# Minibinder variants against an Alphaproteobacteria NUDIX hydrolase

The target was a NUDIX hydrolase from Alphaproteobacteria.

Target sequence: MAARRKKQVAALCWRRRKGKVEVLLVTSRETKRWVTPKGWPLPGLQDVTAARREAFEEAGVEGHVRKRSIGHYDYGKRLAGGEVQPCRVTVFGLEVTQEKKSWPEKRQRKRKWFVAEAAAKKVDEAGLKQIISYFAS

Starting minibinder: NKNYTPKERLVFRLYAKVERMYKKLYPGGPTLEQAEAAKKEFKKNASSPLEQQVVGYVFKKEQDKLEDAQ

Here is the predicted structure of the unmutated complex.
Amino acid sequence: MAARRKKQVAALCWRRRKGKVEVLLVTSRETKRWVTPKGWPLPGLQDVTAARREAFEEAGVEGHVRKRSIGHYDYGKRLAGGEVQPCRVTVFGLEVTQEKKSWPEKRQRKRKWFVAEAAAKKVDEAGLKQIISYFAS
Amino acid sequence: NKNYTPKERLVFRLYAKVERMYKKLYPGGPTLEQAEAAKKEFKKNASSPLEQQVVGYVFKKEQDKLEDAQ
């Protein structure tokens, strides 16, 4: 049976520093892969609001979002039973204006700024690499 | 509280309510076998259709955390 593609939302957390675009990434909880903050859509709310909340929950950042997404990418999410759930992630830009020193997932994730080119190399998904590179160009 | 609309604040309050009870009843999380029955019980006790949707969201998000740990 082909699994139905599920939607997720993500925040590309960015800033400009010394004329360059930097992107804030977080590690996944257990595999420690570098990713943008992401999660499921919130019931009854816009996708951009859900992405904004994931940025706070996972990365401890706040800022300005644009309602129009940057784009989307696909990946396979491994489930506990060994199955892979295909997901499509809609990515919103979030210009970071505040970094909190305490946030919900601080103990579970590392948070780090990368120059955008380096960030694109750190993430695993080809579509996400393309989004980061396109955004920063 | 930070430029969120009243509906967004309501959803976040419902999330906090459900999450708090989830963690109280299942401090290490339910087993995968328990999860579907637990979700049904939480939805049965929800006070509105929106809270039922928030229950579904909380369980999905918390199951992701368990799956990430494996």

All structures and outcomes described here were computed predictions, and none was measured in an experiment.

## E67A

E67A was predicted to outperform the starting design. In binder helix 3, Glu67 had rested against target Leu79 and Ala80 and hydrogen-bonded to the Ala80 backbone. Ala67 kept only the packing against Ala80, suggesting that a small nonpolar group suited this patch better than a carboxylate, which is costly to strip of water. This candidate became the running best.

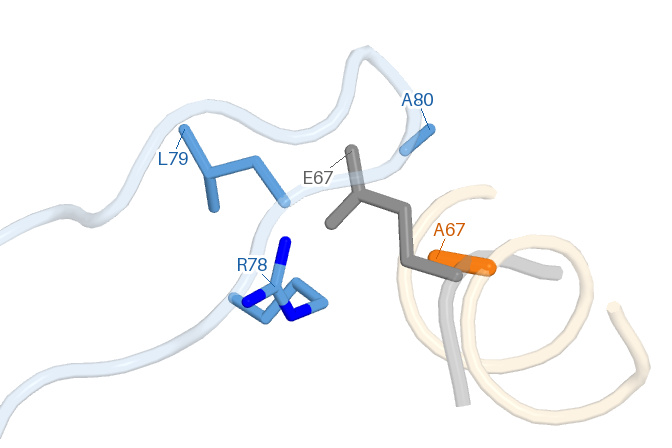
E67A beside target Arg78, Leu79 and Ala80, with the old side chain gray, the new one orange and target residues blue. These views use one predicted model apiece and draw its polar contacts as dashes; the discussion ignores those that don't recur across predictions.

## L32A

The modeled complex suggested that L32A, in binder helix 2, left binding about level with the running best. Leu32 had only grazed target Ala80, and Ala32 made no stable contact, so there was probably little to lose. Leu32 stayed.

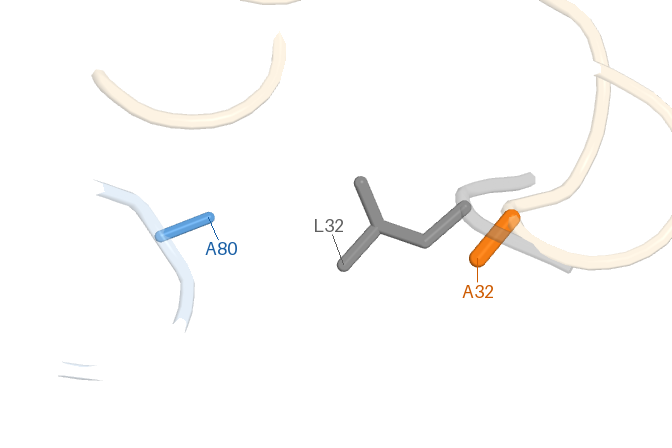
L32A beside target Ala80.

## D64A

With D64A introduced, the predicted verdict for binding was severe impairment. Asp64, in binder helix 3, had formed a hydrogen bond with target Trp40 and a salt bridge with target Lys77. Alanine can make neither, and this candidate could not be placed reliably on the target. The carboxylate appeared to be an anchor, and it was retained.

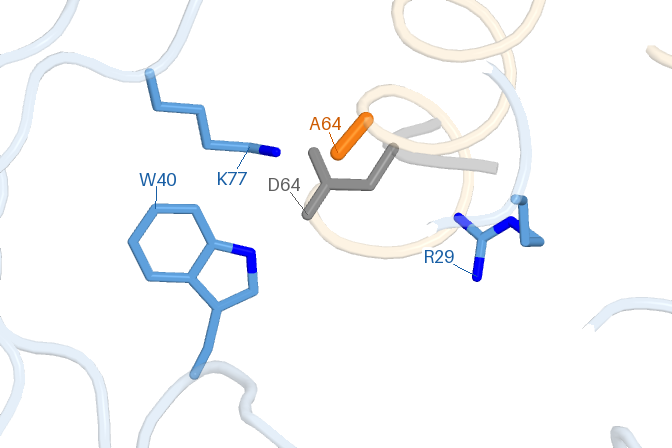
D64A with target Arg29, Trp40 and Lys77.

## D64W

Engineered into the running best, D64W greatly loosened predicted binding. Trp64 lay against target Lys6, Trp40, Lys77, Gln85 and Cys87, but lacked the aspartate's hydrogen bond and salt bridge. The binder shifted, and its Lys60 and Lys65 came away from target Trp40 and Arg29, respectively. Bulk apparently could not replace the polar pairing, and the edit was dropped.

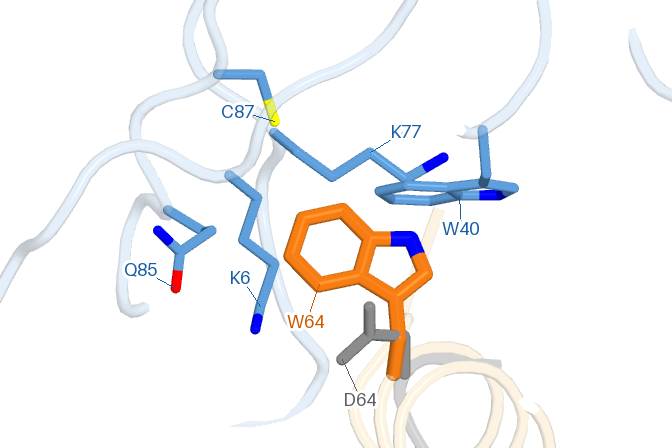
D64W with target Lys6, Trp40, Lys77, Gln85 and Cys87, the old binder overlaid on the new pose.

## Y57W

Y57W was predicted to underperform the running best by a wide margin. Tyr57, in binder helix 3, had nestled against target Trp40, Pro41, Leu42 and Pro43 and hydrogen-bonded to target Glu54. Trp57 kept only Pro43. Although also aromatic, the larger indole probably could not fit along this loop as the phenol had. Tyr57 stayed.

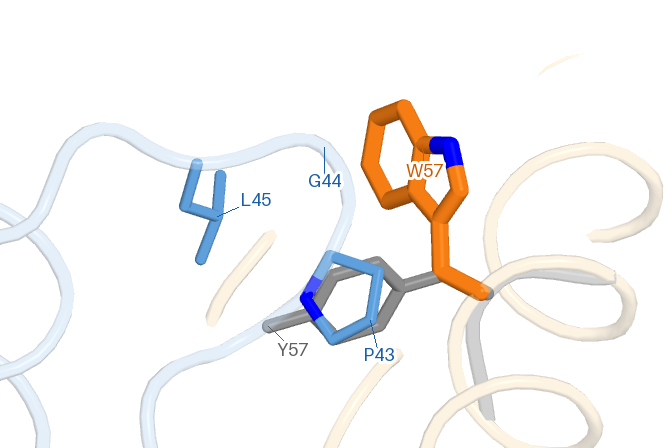
Y57W with target Pro43, Gly44 and Leu45, the old binder overlaid on the new pose.

## Y4T

Modeling suggested that Y4T, in the binder's N-terminal loop, made no appreciable difference to binding. Tyr4 had leaned on target Thr49 and Arg52, whereas Thr4 found no lasting partner. Binder Glu8 gained a salt bridge to Arg52, which may have offset the loss. The edit was not carried forward.

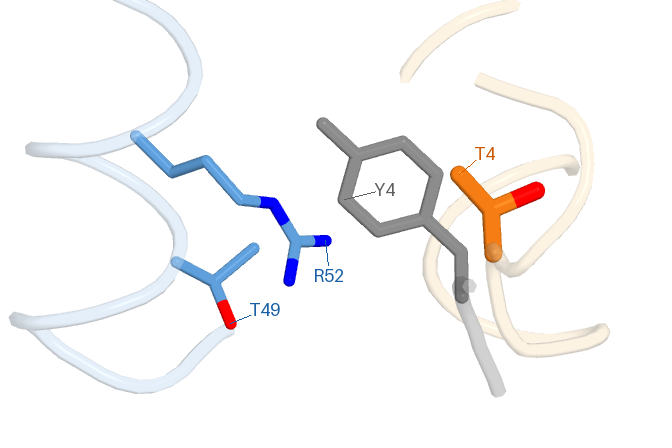
Y4T near target Thr49 and Arg52.

## Y15V

With Y15V introduced into binder helix 1, the computed verdict for binding was improvement. Tyr15 had packed against target Arg53, while Val15 only brushed target Leu42 and Arg53. Elsewhere, binder Tyr57 lost its hydrogen bond to target Glu54, and binder Lys60 no longer sat near the like-charged target Lys6. That charge pair had also vanished with L32A and Y4T to no benefit, so the contacts did not explain the gain. Y15V joined E67A in the running best.

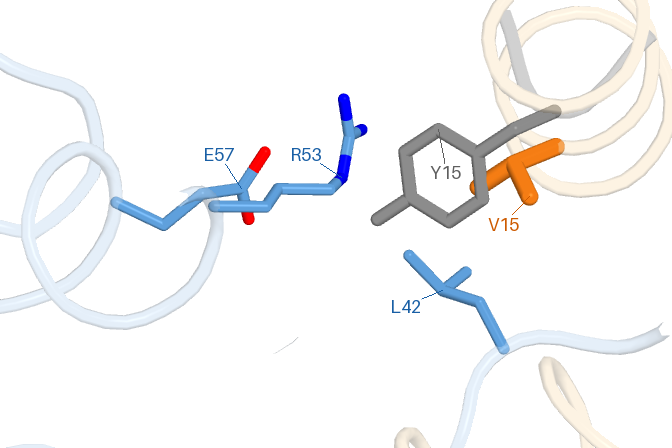
Y15V with target Leu42, Arg53 and Glu57.

## N3Q

Built into the new running best, N3Q preserved predicted binding. Asn3, in the binder's N-terminal loop, had skimmed target Arg52, and the longer Gln3 held no steady contact. A new hydrogen bond from binder Asn1 to the backbone of target Gly63 brought no evident advantage. Asn3 stayed.

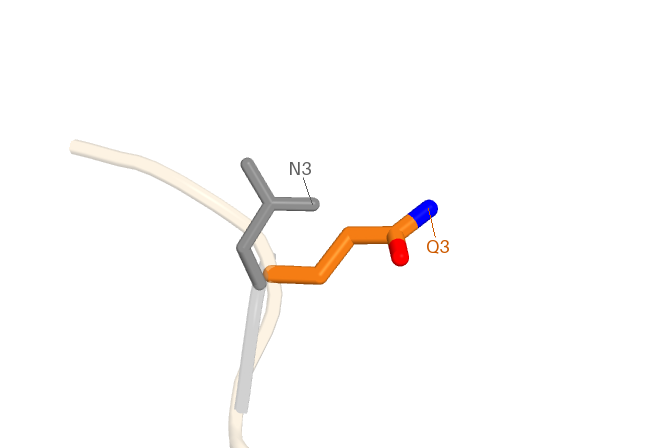
N3Q, with no target residue near enough to be drawn.

## Y4H

In predicted standing, Y4H roughly matched the running best. Binder Tyr4 had rested on target Arg52, which the smaller histidine ring hardly reached. As with threonine, giving up this packing seemed to cost little. The edit was set aside.

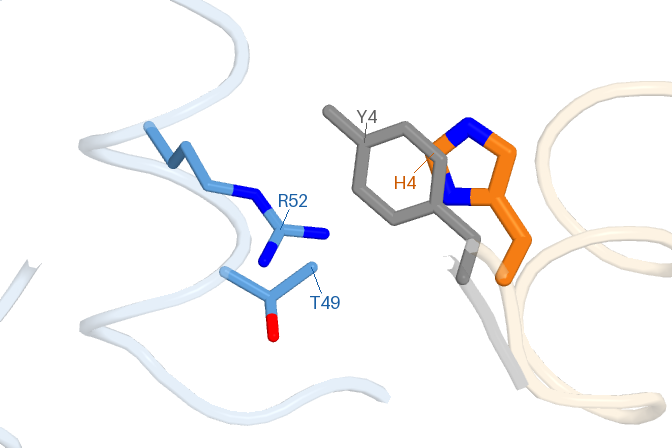
Y4H near target Thr49 and Arg52.

## K7Q

The modeled complex suggested that K7Q did not change binding relative to the running best. Lys7, in binder helix 1, had lain against target Gly44 and hydrogen-bonded to its backbone. Gln7 made only glancing contact with target Gly44 and Leu45. The bond may have been worth little because water competes for such groups. Lys7 was retained.

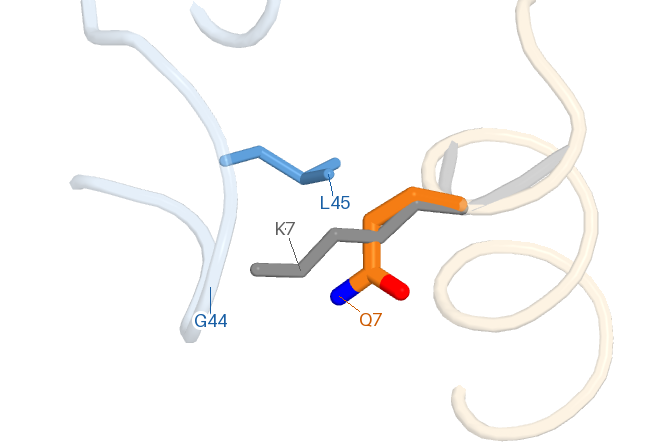
K7Q beside target Gly44 and Leu45.

## K7A

When K7A was introduced, the predicted verdict for binding was essentially no change. Ala7 lost the contacts with target Gly44 and just reached target Leu45, while binder Asn3 gained a backbone hydrogen bond to target Arg52. Together with K7Q, this implied that the lysine was dispensable, though the running best kept it.

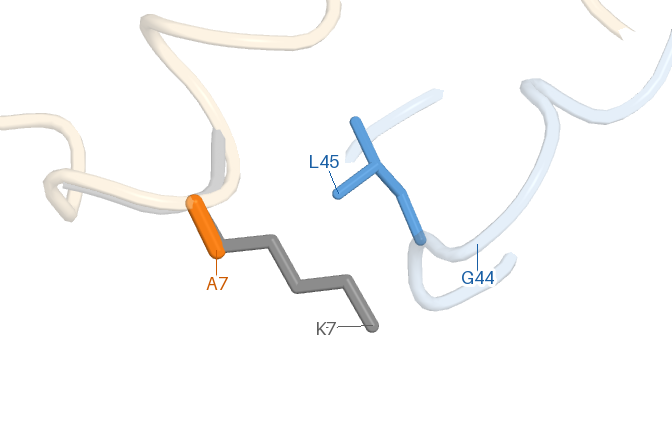
K7A beside target Gly44 and Leu45.

## Y4M

Placed in the running best, Y4M left modeled binding about the same. Met4 did not take over the tyrosine's packing on target Arg52. Binder Glu8 gained a salt bridge to that arginine, and binder Lys7 traded its hydrogen bond to target Gly44 for packing on target Leu45. Position 4 appeared tolerant of quite different side chains, and Tyr4 stayed.

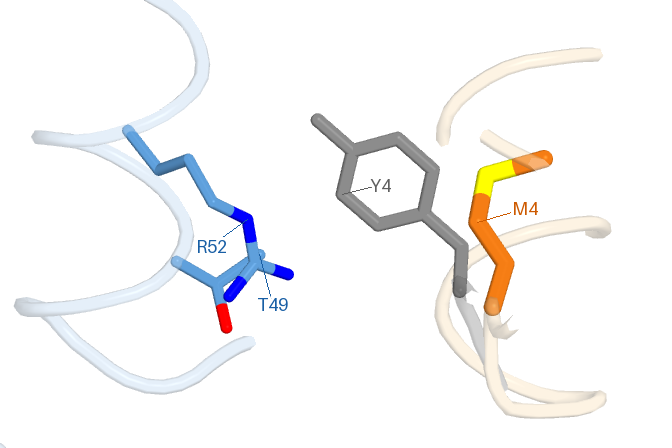
Y4M near target Thr49 and Arg52.

## Q53L

The Q53L candidate was predicted to stand level with the running best. At this site in binder helix 3, both glutamine and leucine packed against target Pro43, so the contact seemed indifferent to the polarity of the side chain's tip. Binder Lys7 also picked up packing on target Leu45. The edit was not kept.

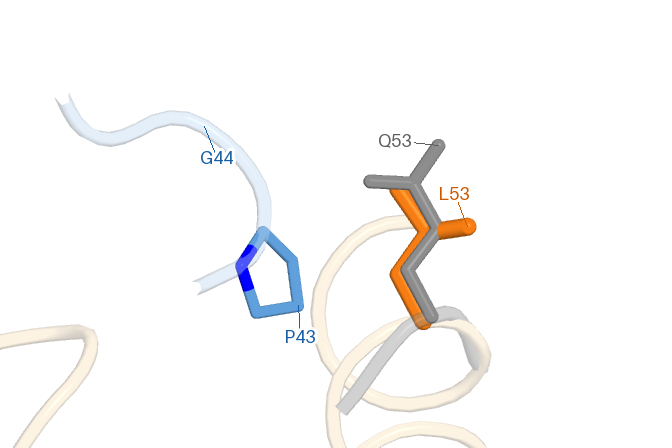
Q53L with target Pro43 and Gly44.

## L66I

The modeled complex suggested that L66I tightened binding compared with the running best. Leu66, late in binder helix 3, had made no consistent target contact, but Ile66 settled against target Ala80. Branching nearer the backbone may have put a methyl group within reach of this small nonpolar residue. Binder Lys7 also gained packing on target Leu45, though that had not visibly helped Q53L. L66I was carried forward with E67A and Y15V.

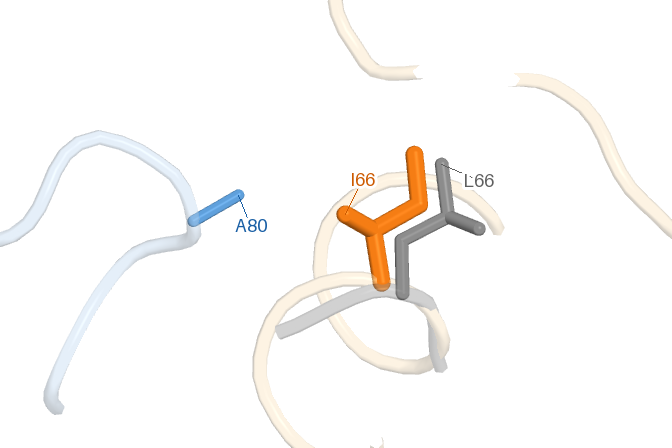
L66I beside target Ala80.

## V11W

With V11W introduced, the expected effect on binding was impairment. Val11, in binder helix 1, had sat against target Leu45. Trp11 additionally reached target Leu42 and Pro43 and hydrogen-bonded to the Pro43 backbone. However, binder Lys7, Leu50 and Tyr57 lost their packing on target Gly44, Pro43 and Pro41, respectively. The large ring probably made its contacts at its neighbors' expense, and Val11 stayed.

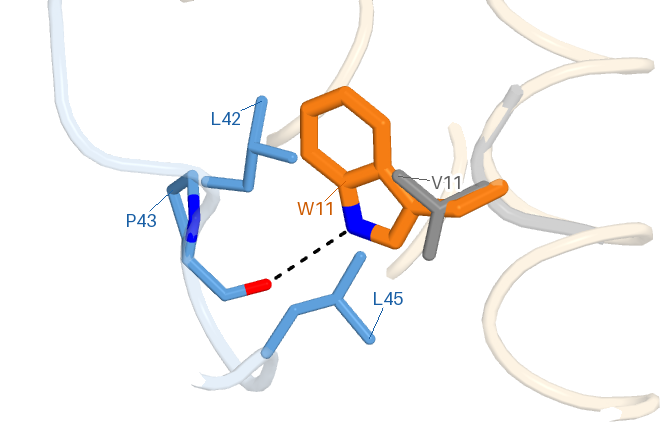
V11W with target Leu42, Pro43 and Leu45.

## E8L

Engineered into the running best, E8L loosened predicted binding. Glu8, in binder helix 1, had packed against target Leu45 and Thr49 and hydrogen-bonded to Thr49. Leu8 kept only Leu45, while binder Tyr4 and Lys7 lost their packing on target Arg52 and Leu45, respectively. The site seemed to need a polar tip for the threonine as well as a nonpolar stem. The edit was dropped.

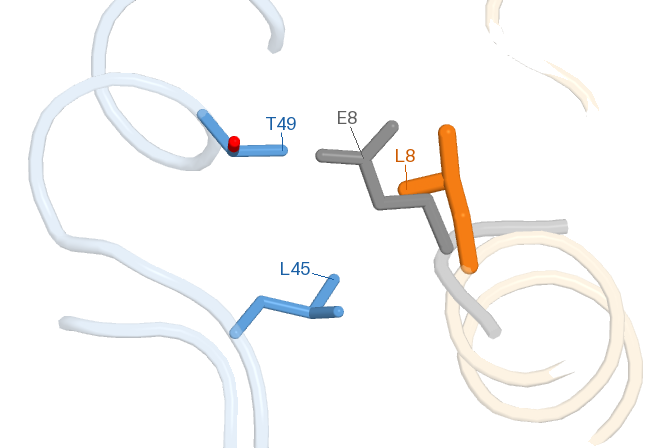
E8L beside target Leu45 and Thr49.

## Q63L

Q63L was computed to perform about as well as the running best. Gln63, in binder helix 3, had lightly touched target Leu79 and Ala80. Leu63 only skirted Ala80, and binder Leu32 lost its packing there. The added hydrophobic surface apparently found little to cover, and Gln63 stayed.

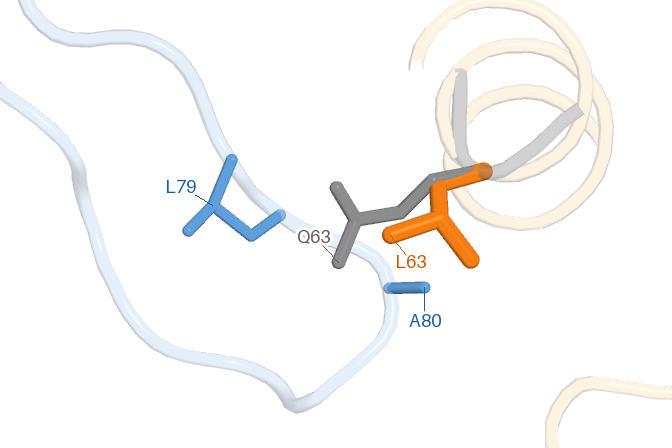
Q63L near target Leu79 and Ala80.

## Y15V, L66I and E67A together

The best design overall carried these three edits and was predicted to bind far better than the starting design.

Final sequence: NKNYTPKERLVFRLVAKVERMYKKLYPGGPTLEQAEAAKKEFKKNASSPLEQQVVGYVFKKEQDKIADAQ

Its interface was modeled with confidence, with binder helices 1 and 3 supplying most of the contacts. Binder Leu32, Ile66, Ala67 and Gln70 gathered around target Ala80, and Gln70 hydrogen-bonded to its backbone.

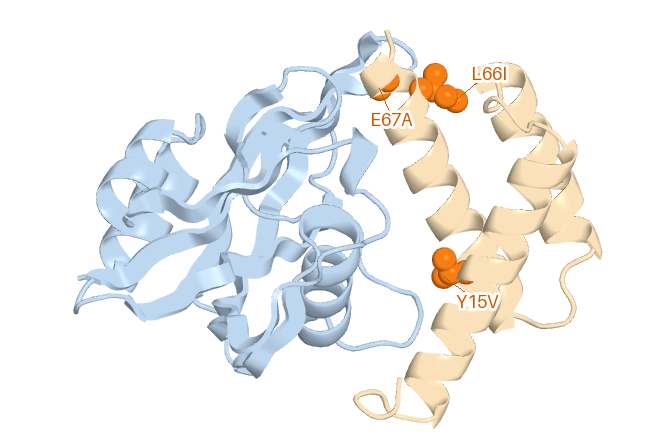
The whole final complex, with the target pale blue, the binder pale orange and the side chains changed by Y15V, L66I and E67A as orange spheres.

## What the predictions favored

Among the binder positions edited, 57 and 64 appeared to carry the interface. The predictions favored tyrosine at 57, fitted along the target loop from Trp40 to Pro43, where its packing seemed to matter more than its hydrogen bond. At 64 they favored aspartate, paired with target Trp40 and Lys77. In support, they preferred glutamate at 8 for target Thr49 and a compact valine at 11 for target Leu45. Binder Phe12 packed on target Leu42, Leu45 and Arg53, and binder Asp68 formed a salt bridge with target Arg29, but neither was varied.

Predicted gains came from modest nonpolar side chains: valine at 15, and isoleucine at 66 and alanine at 67 beside target Ala80. Binder positions 3, 4, 7, 32, 53 and 63 tolerated the replacements tried without improving. The predictions argued against tryptophan at 11, 57 or 64, even where it added contacts, and against exchanging the carboxylates at 8 and 64 for nonpolar groups.